# Substitutions in a nanobody against a TonB C-terminal domain-containing protein

The target is a TonB C-terminal domain-containing protein from unclassified candidate division NC10.

Target sequence: MGRGAGDAGAGTGGASLAGVLRSIRTKIEQARIYPDAARREGIQGTVDLRFRIAADGSVEAMEILRSSGHRILDEASAQTIRRAAPYPRVPGWVRLPLSYRLDR

Starting nanobody, numbered sequentially along the chain: QVKLEESGGGLVQAGGSLRLSCAASERNFSQPWRAWFRQAPGAEREFVAVIDLNEGEPYYADSVKGRFTISRDNAKVTVYLQMNNLKREDTAVYFCAVGGEITLDDLRRSFDYWGQGTQVTVSS

Predicted starting complex, target first:
């Protein structure tokens, strides 16, 4: 349990962006599920999406910017983003790829 | 197409202060993120601070938190970086940038438009 030693500006506002983004990444990675049907059929791909976070941390909007080419992965990605809520608040859109790869 | 012009750089002694300005050619609320990055010789461009023009909420790199303040003017055309208690490691070219969304896999990819940069040199 460590606290950043570089916090010499106690009393200055502003959240650490790195910490907020890490929390969002962690929540999404923990919620990922490779769909069983996609795994059985060897379906792989990457979904590029963006979403907005509401004041209460829920997902208020989401758009797939680039489909994986497979609806099953696109839908799984959307479900992952909703399932990982609540999120720490970041104004505006948050964008990320979700990749589905099968090990050898 | 947004054009960005940084100003306010220069030579300053360690412990001193500078205020950088970034003027945008237009307001574009669909791309509300305004950021400062910096690049020291031989290094990659690194994040310094960002503000959302709509909400006004600032975020900082850990290395500058408590010393630097990002702000905006009322017209939301100019963004400022107030740099206090400057250190030799703050020496870099400072770039302002504009973006519409935060890209989780690489923050630098969050920004579509970049200024030409302004040199900040901190002497001992």

All structures and binding effects described here are computed predictions rather than measurements.

## L107S

Would you keep the L107S mutant or drop it? Drop it; predicted binding suffers, and the starting nanobody remains the working design. Leu107, in the binder's CDR3, rests against the target's helical Leu17, whereas the small, polar serine finds no lasting partner. Binder Glu55 also loses its salt bridge to target Arg89 and its contact with Pro91, so the cost may extend beyond the lost hydrophobic contact.

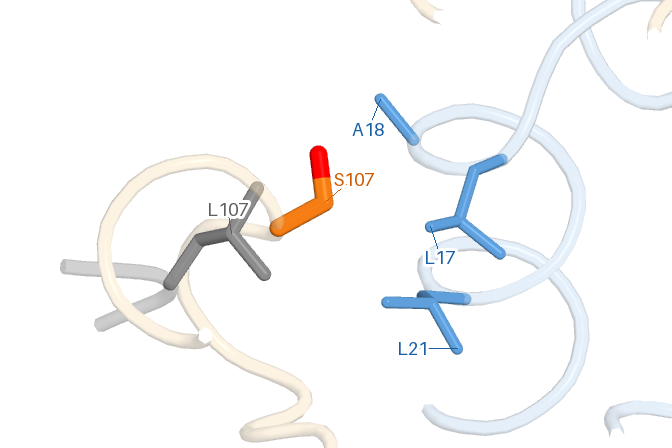
L107S beside target Leu17, Ala18 and Leu21, with the old side chain gray, the new one orange and target residues blue. Throughout, dashed lines are the polar contacts of just the one model drawn; the text counts only contacts that most of the models share.

## W33D

Is the effect of W33D on affinity positive, negative, or null? Strongly negative, the prediction says. Trp33 in CDR1 lies against Val90 and Pro91 in a target loop. Aspartate only grazes Pro91 and Gly92, and binder Glu55 again lets go of target Arg89 and Pro91. A short, charged side chain probably cannot replace a broad ring on this nonpolar surface.

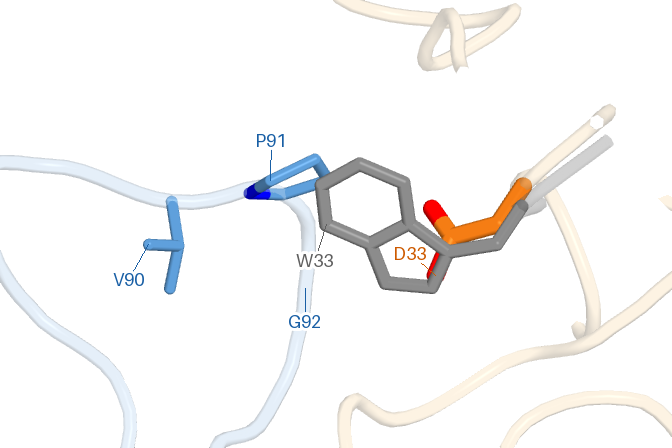
W33D with target Val90, Pro91 and Gly92.

## V50I and L107V

With V50I and L107V, would the binder hold the target more firmly? No, about as firmly as before in the model, so neither is carried forward. CDR2 position 50 brushes target Leu17 as either valine or isoleucine. Binder Val107 only skims target Leu17 and Leu21, while binder Tyr59 gains a contact with target Val20. Small losses and gains may cancel.

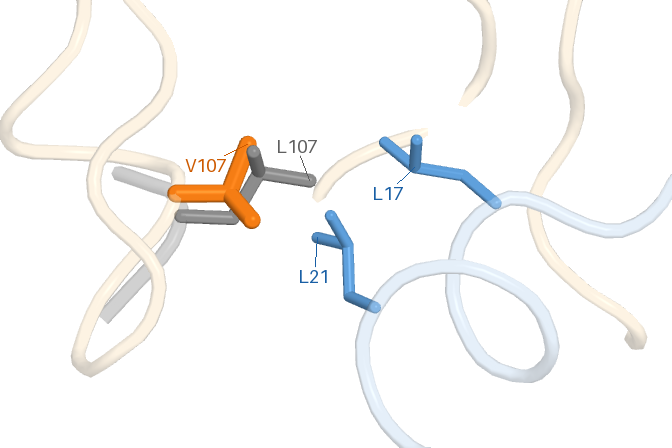
L107V with target Leu17 and Leu21.

## W33R

Answer with up, down, or flat: how does W33R affect binding? Predicted binding goes down. The binder's new arginine forms a hydrogen bond to the backbone of target Pro91, but gives up the tryptophan's packing against Val90 and Pro91. The polar bond apparently does not repay the loss of the ring.

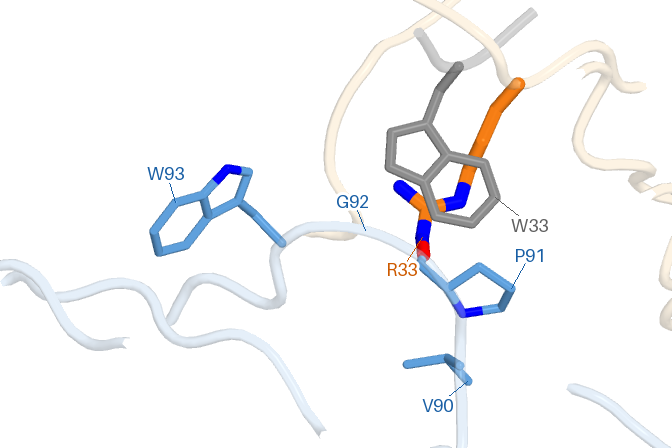
W33R with target Val90, Pro91, Gly92 and Trp93.

## L104R

Would L104R be a gain or a loss for binding? A large predicted loss. Leu104 in CDR3 nestles between the target's helix (Leu21, Ile24, Arg25) and strand (Val94, Leu96), while its backbone forms hydrogen bonds with target Arg25 and Arg95. The mutant cannot be placed reliably on the target. A plausible reason is that arginine brings a positive charge into a greasy pocket already bordered by arginines.

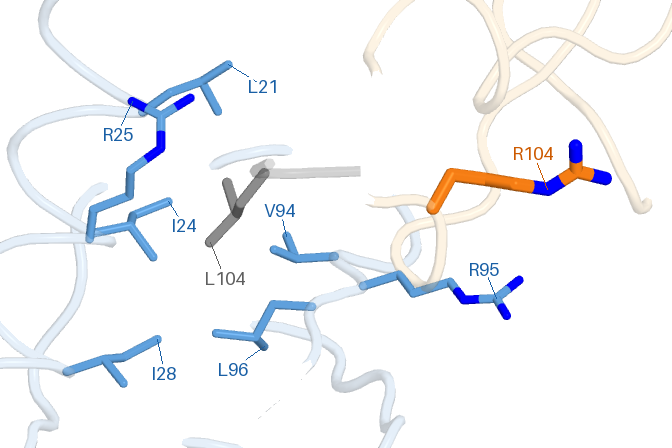
L104R laid onto the working design's pose, among target Leu21, Ile24, Arg25, Val94 and Leu96.

## L104A

Would you keep L104A or drop it? Drop it; binding is expected to weaken. The binder's alanine retains the backbone hydrogen bond with target Arg95 and still touches Arg25, but no longer reaches Leu21, Ile24, Val94 or Leu96. Binder Tyr59, Tyr60 and Asp62 also lose contacts with the target's Gly14 to Ser16 loop. Taken with L104R, this suggests that the pocket needs nonpolar bulk.

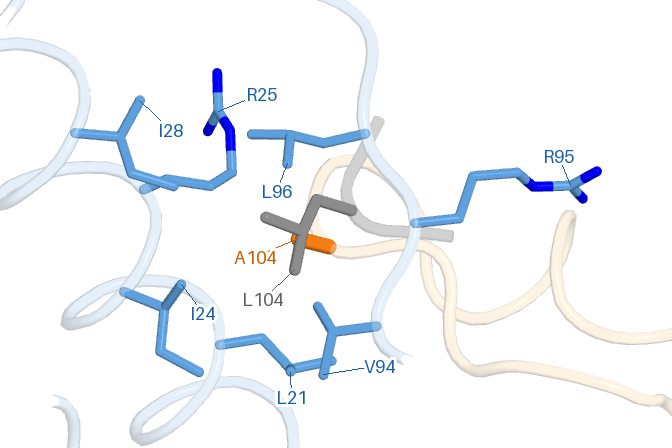
L104A among target Leu21, Ile24, Arg25, Val94 and Leu96.

## D52G and T103S

Is the joint effect of D52G and T103S positive, negative, or null? Roughly null for computed affinity, and the working design stands. Glycine removes the contact between CDR2 Asp52 and target Pro91, and binder Asp62 loses its hydrogen bond to target Ser16. In CDR3, Ser103 settles against target Arg95, which threonine hardly reaches. The pair alone cannot tell us whether both substitutions are harmless or one offsets the other.

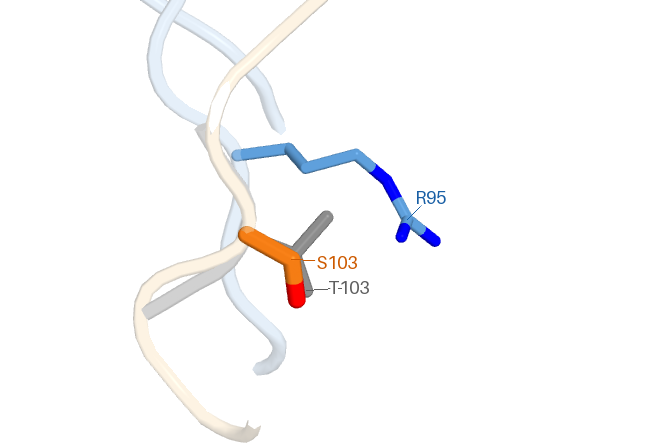
T103S with target Arg95.

## E101R

Would the binder grip more firmly with E101R? No, far less firmly, by prediction. Glu101 in CDR3 forms salt bridges with the target's strand residues Arg50 and Arg95 and leans on its Trp93. No trustworthy bound structure emerges for the mutant, but reversing the charge likely turns attraction into repulsion.

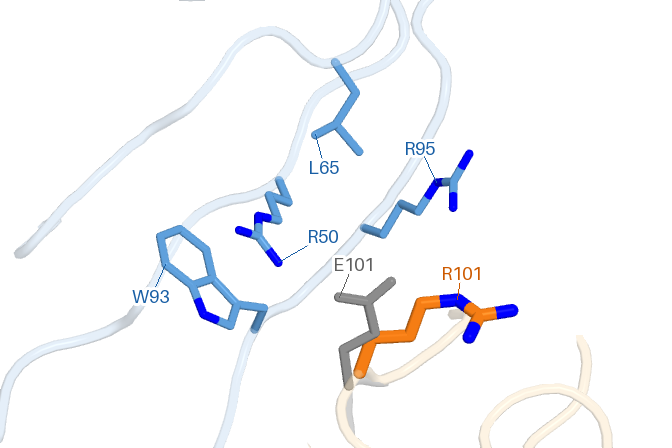
E101R with target Arg50, Leu65, Trp93 and Arg95.

## D105G

Up, down, or flat: where does D105G send binding? Modelled binding stays about flat, and the substitution is not retained. Asp105 in CDR3 touches target Pro97, while glycine makes only a glancing contact with target Arg25. The aspartate side chain seems to contribute little, despite sitting at the interface.

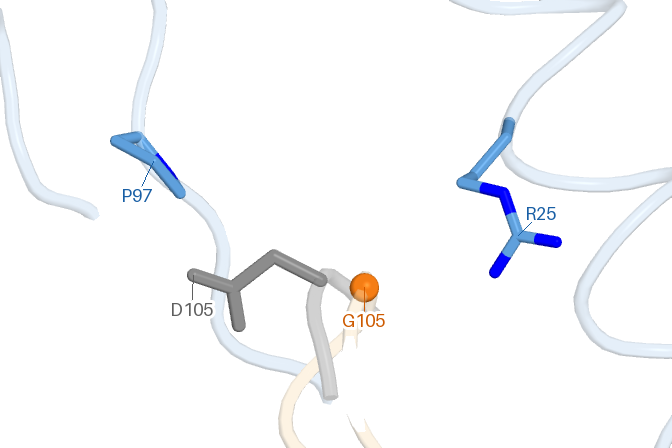
D105G with target Arg25 and Pro97.

## D52G

Would D52G alone be a gain or a loss? A loss in predicted binding. The binder's position 52 again parts from target Pro91, and a new hydrogen bond from binder Trp33 to that proline's backbone appears insufficient to compensate. Since the same substitution is about neutral alongside T103S, the serine probably offsets its cost in that pair.

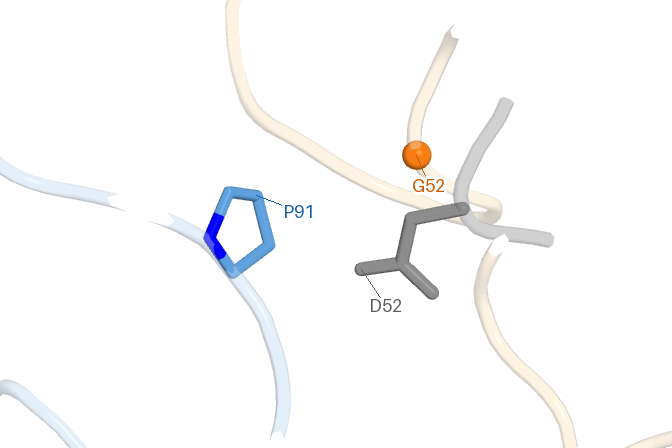
D52G with target Pro91.

## D52F

Would you keep the D52F mutant or drop it? Keep it; predicted binding improves, and Phe52 joins the working design. Where aspartate meets only target Pro91, phenylalanine covers both Pro91 and Gly92. The gain comes even though binder Tyr60 leaves target Gly14 and binder Asp62 loses its hydrogen bond to target Ser16. The progression from glycine through aspartate to phenylalanine suggests that this position rewards covering more of the loop.

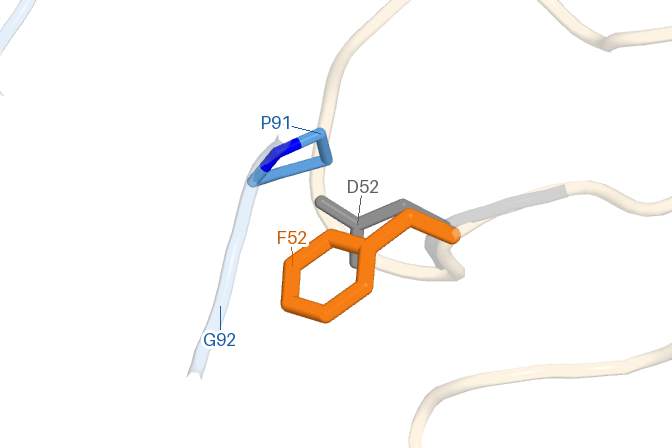
D52F with target Pro91 and Gly92.

## E55M and E101Y

Is the effect of E55M with E101Y positive, negative, or null? Negative for predicted affinity, relative to the new working design. In CDR2, Met55 gives up the salt bridge to target Arg89 and finds no stable contact. In CDR3, Tyr101 still lies against target Trp93 and Arg95, but a hydrogen bond to Arg95 replaces the salt bridges to Arg50 and Arg95. Lost charge pairing is the likely cause, though neither position can be singled out.

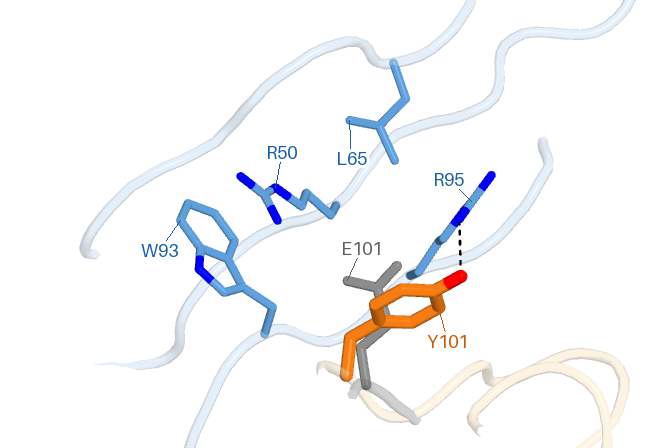
E101Y with target Arg50, Leu65, Trp93 and Arg95.

## Y59I and I102M

Given Y59I and I102M, would the binder hold on more firmly? No, it is predicted to hold less firmly. Ile59 in CDR2 keeps the tyrosine's contact with target Leu17 and adds Ser16. Met102 in CDR3 preserves the packing against target Leu21 and the backbone hydrogen bonds with Trp93 and Arg95, and also reaches Leu17. These contacts do not explain the decline, and either substitution could be responsible.

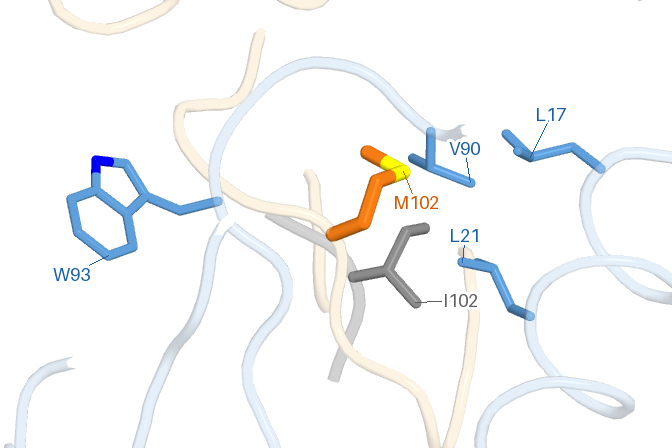
I102M with target Leu17, Leu21, Val90 and Trp93.

## T103P

Does binding go up, go down, or stay flat with T103P? Sharply down, in the model. Threonine and proline both make only faint contact with target Arg95, so the contacts offer no explanation. However, the flanking binder residues Ile102 and Leu104 pair with the target strand backbone to backbone. Proline, with its restricted backbone and missing amide hydrogen, may strain this stretch of CDR3 in a way that serine does not.

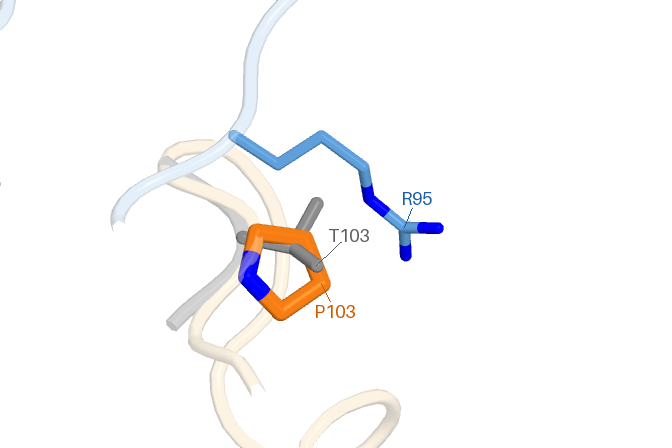
T103P with target Arg95.

## E101P and L104F

Would E101P with L104F be a gain or a loss? A heavy loss in computed binding. Binder Pro101 touches target Trp93, Val94 and Arg95 but cannot form the glutamate's salt bridges. Binder Phe104 occupies the same pocket as leucine, yet its hydrogen bond to the backbone of target Arg95 is gone. Both losses may matter, so whether phenylalanine alone is tolerated remains open.

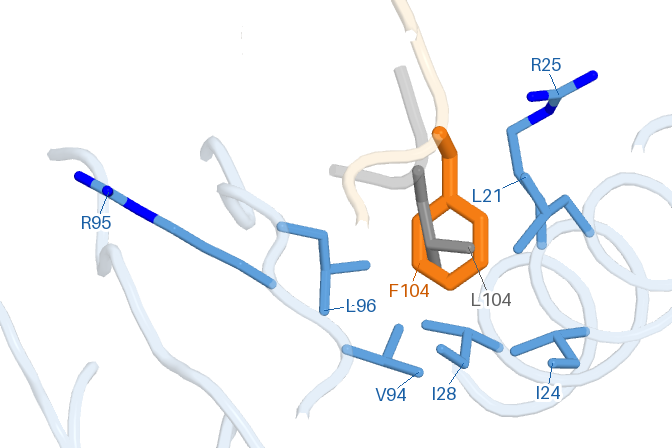
L104F among target Leu21, Ile24, Arg25, Val94, Arg95 and Leu96.

## E57T and Y59F

Would you keep E57T with Y59F or drop the pair? Keep it; predicted binding improves, and both CDR2 substitutions join Phe52 in the working design. Binder Glu57 has no persistent partner, whereas threonine meets target Pro91. Binder Phe59 keeps target Leu17 and adds Val90 and Pro91, perhaps because a ring without a hydroxyl sits more easily among nonpolar residues.

In the binder's framework, Tyr60 gains backbone hydrogen bonds with target Ala15 and Leu17, and Asp62 recovers its bond to target Ser16. Neither substitution is tested alone, so the credit belongs to the pair.

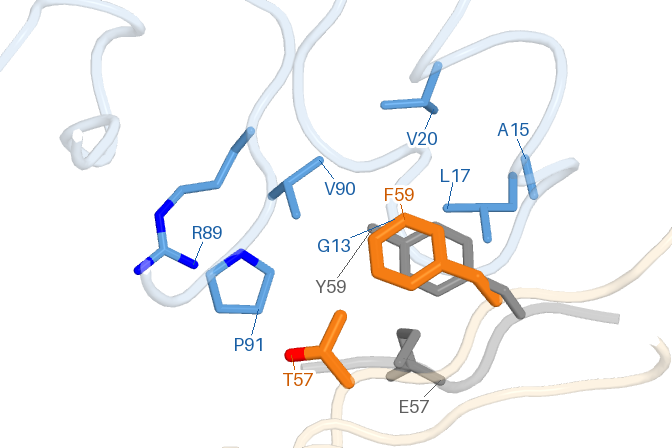
E57T and Y59F with target Ala15, Leu17, Val20, Val90 and Pro91.

## F59I and I102Y

Is the effect of F59I with I102Y positive, negative, or null? Strongly negative for modelled affinity. In the working design, Phe59 spans target Leu17, Val90 and Pro91, and the binder's Ile102 tucks against target Leu21. The mutant's placement is too uncertain to read contacts from. Removing the ring at 59 may leave a gap, and tyrosine at 102 may crowd the paired strands, but these effects cannot be separated.

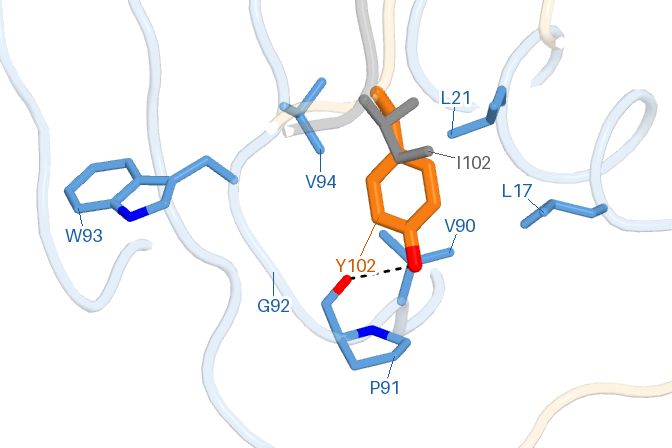
I102Y with target Leu17, Leu21, Val90, Trp93 and Val94.

## W33R alongside Phe52, Thr57 and Phe59

With CDR2 now altered, would W33R make the binder hold more firmly? No, the predicted hold is far weaker. Arginine loses the tryptophan's packing against target Val90 and Pro91, and this time has no steady bond to the loop backbone either. Binder Phe52 trades target Gly92 for Val90, and binder Glu101 stops packing against target Arg95. New contacts from binder Glu55 to target Pro91 and binder Lys65 to target Gly14 evidently fail to make up for the ring.

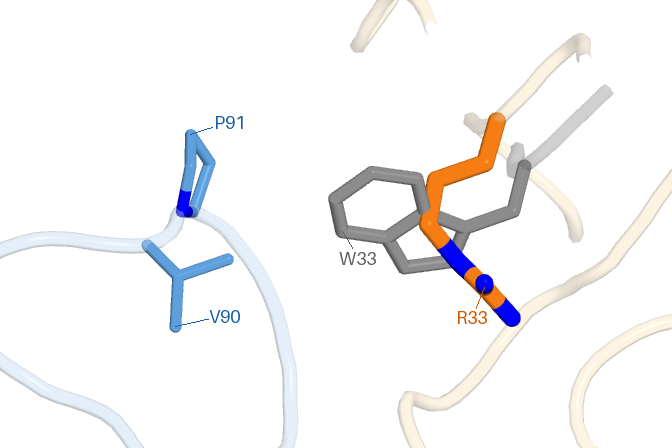
W33R with target Val90 and Pro91.

## What this target wants from a binder

The best design carries D52F, E57T and Y59F. It is predicted to bind far better than the starting nanobody, with a confidently modelled interface.

Final sequence: QVKLEESGGGLVQAGGSLRLSCAASERNFSQPWRAWFRQAPGAEREFVAVIFLNEGTPFYADSVKGRFTISRDNAKVTVYLQMNNLKREDTAVYFCAVGGEITLDDLRRSFDYWGQGTQVTVSS

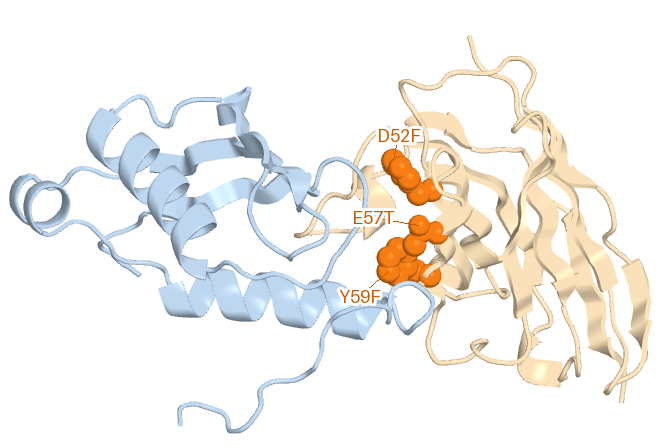
The final complex, with the target pale blue, the binder pale orange and the side chains changed by D52F, E57T and Y59F as orange spheres.

The predictions favor a CDR3 that pairs its backbone with target Trp93 and Arg95. Along it, they favor an acidic residue at 101 facing target Arg50 and Arg95, and leucine at 104 filling the pocket between helix and strand. Isoleucine is the best-supported choice at 102, although its replacements appear only in pairs. Binder position 105 tolerates glycine, while 107 seems to need a hydrophobic side chain near target Leu17.

Around the target's Val90 to Gly92 loop and nearby Leu17, the predictions favor aromatic cover from binder Trp33, Phe52 and Phe59, accompanied by Thr57. Binder Glu55 pairs with target Arg89, and the framework's Tyr60 and Asp62 add hydrogen bonds to target Ala15 through Leu17.

In the binder, the predictions argue against a charged residue at 33, arginine at 101 or 104, alanine at 104, proline at 103, serine at 107, glycine at 52 on its own, and removing the acids at 55 and 101 together.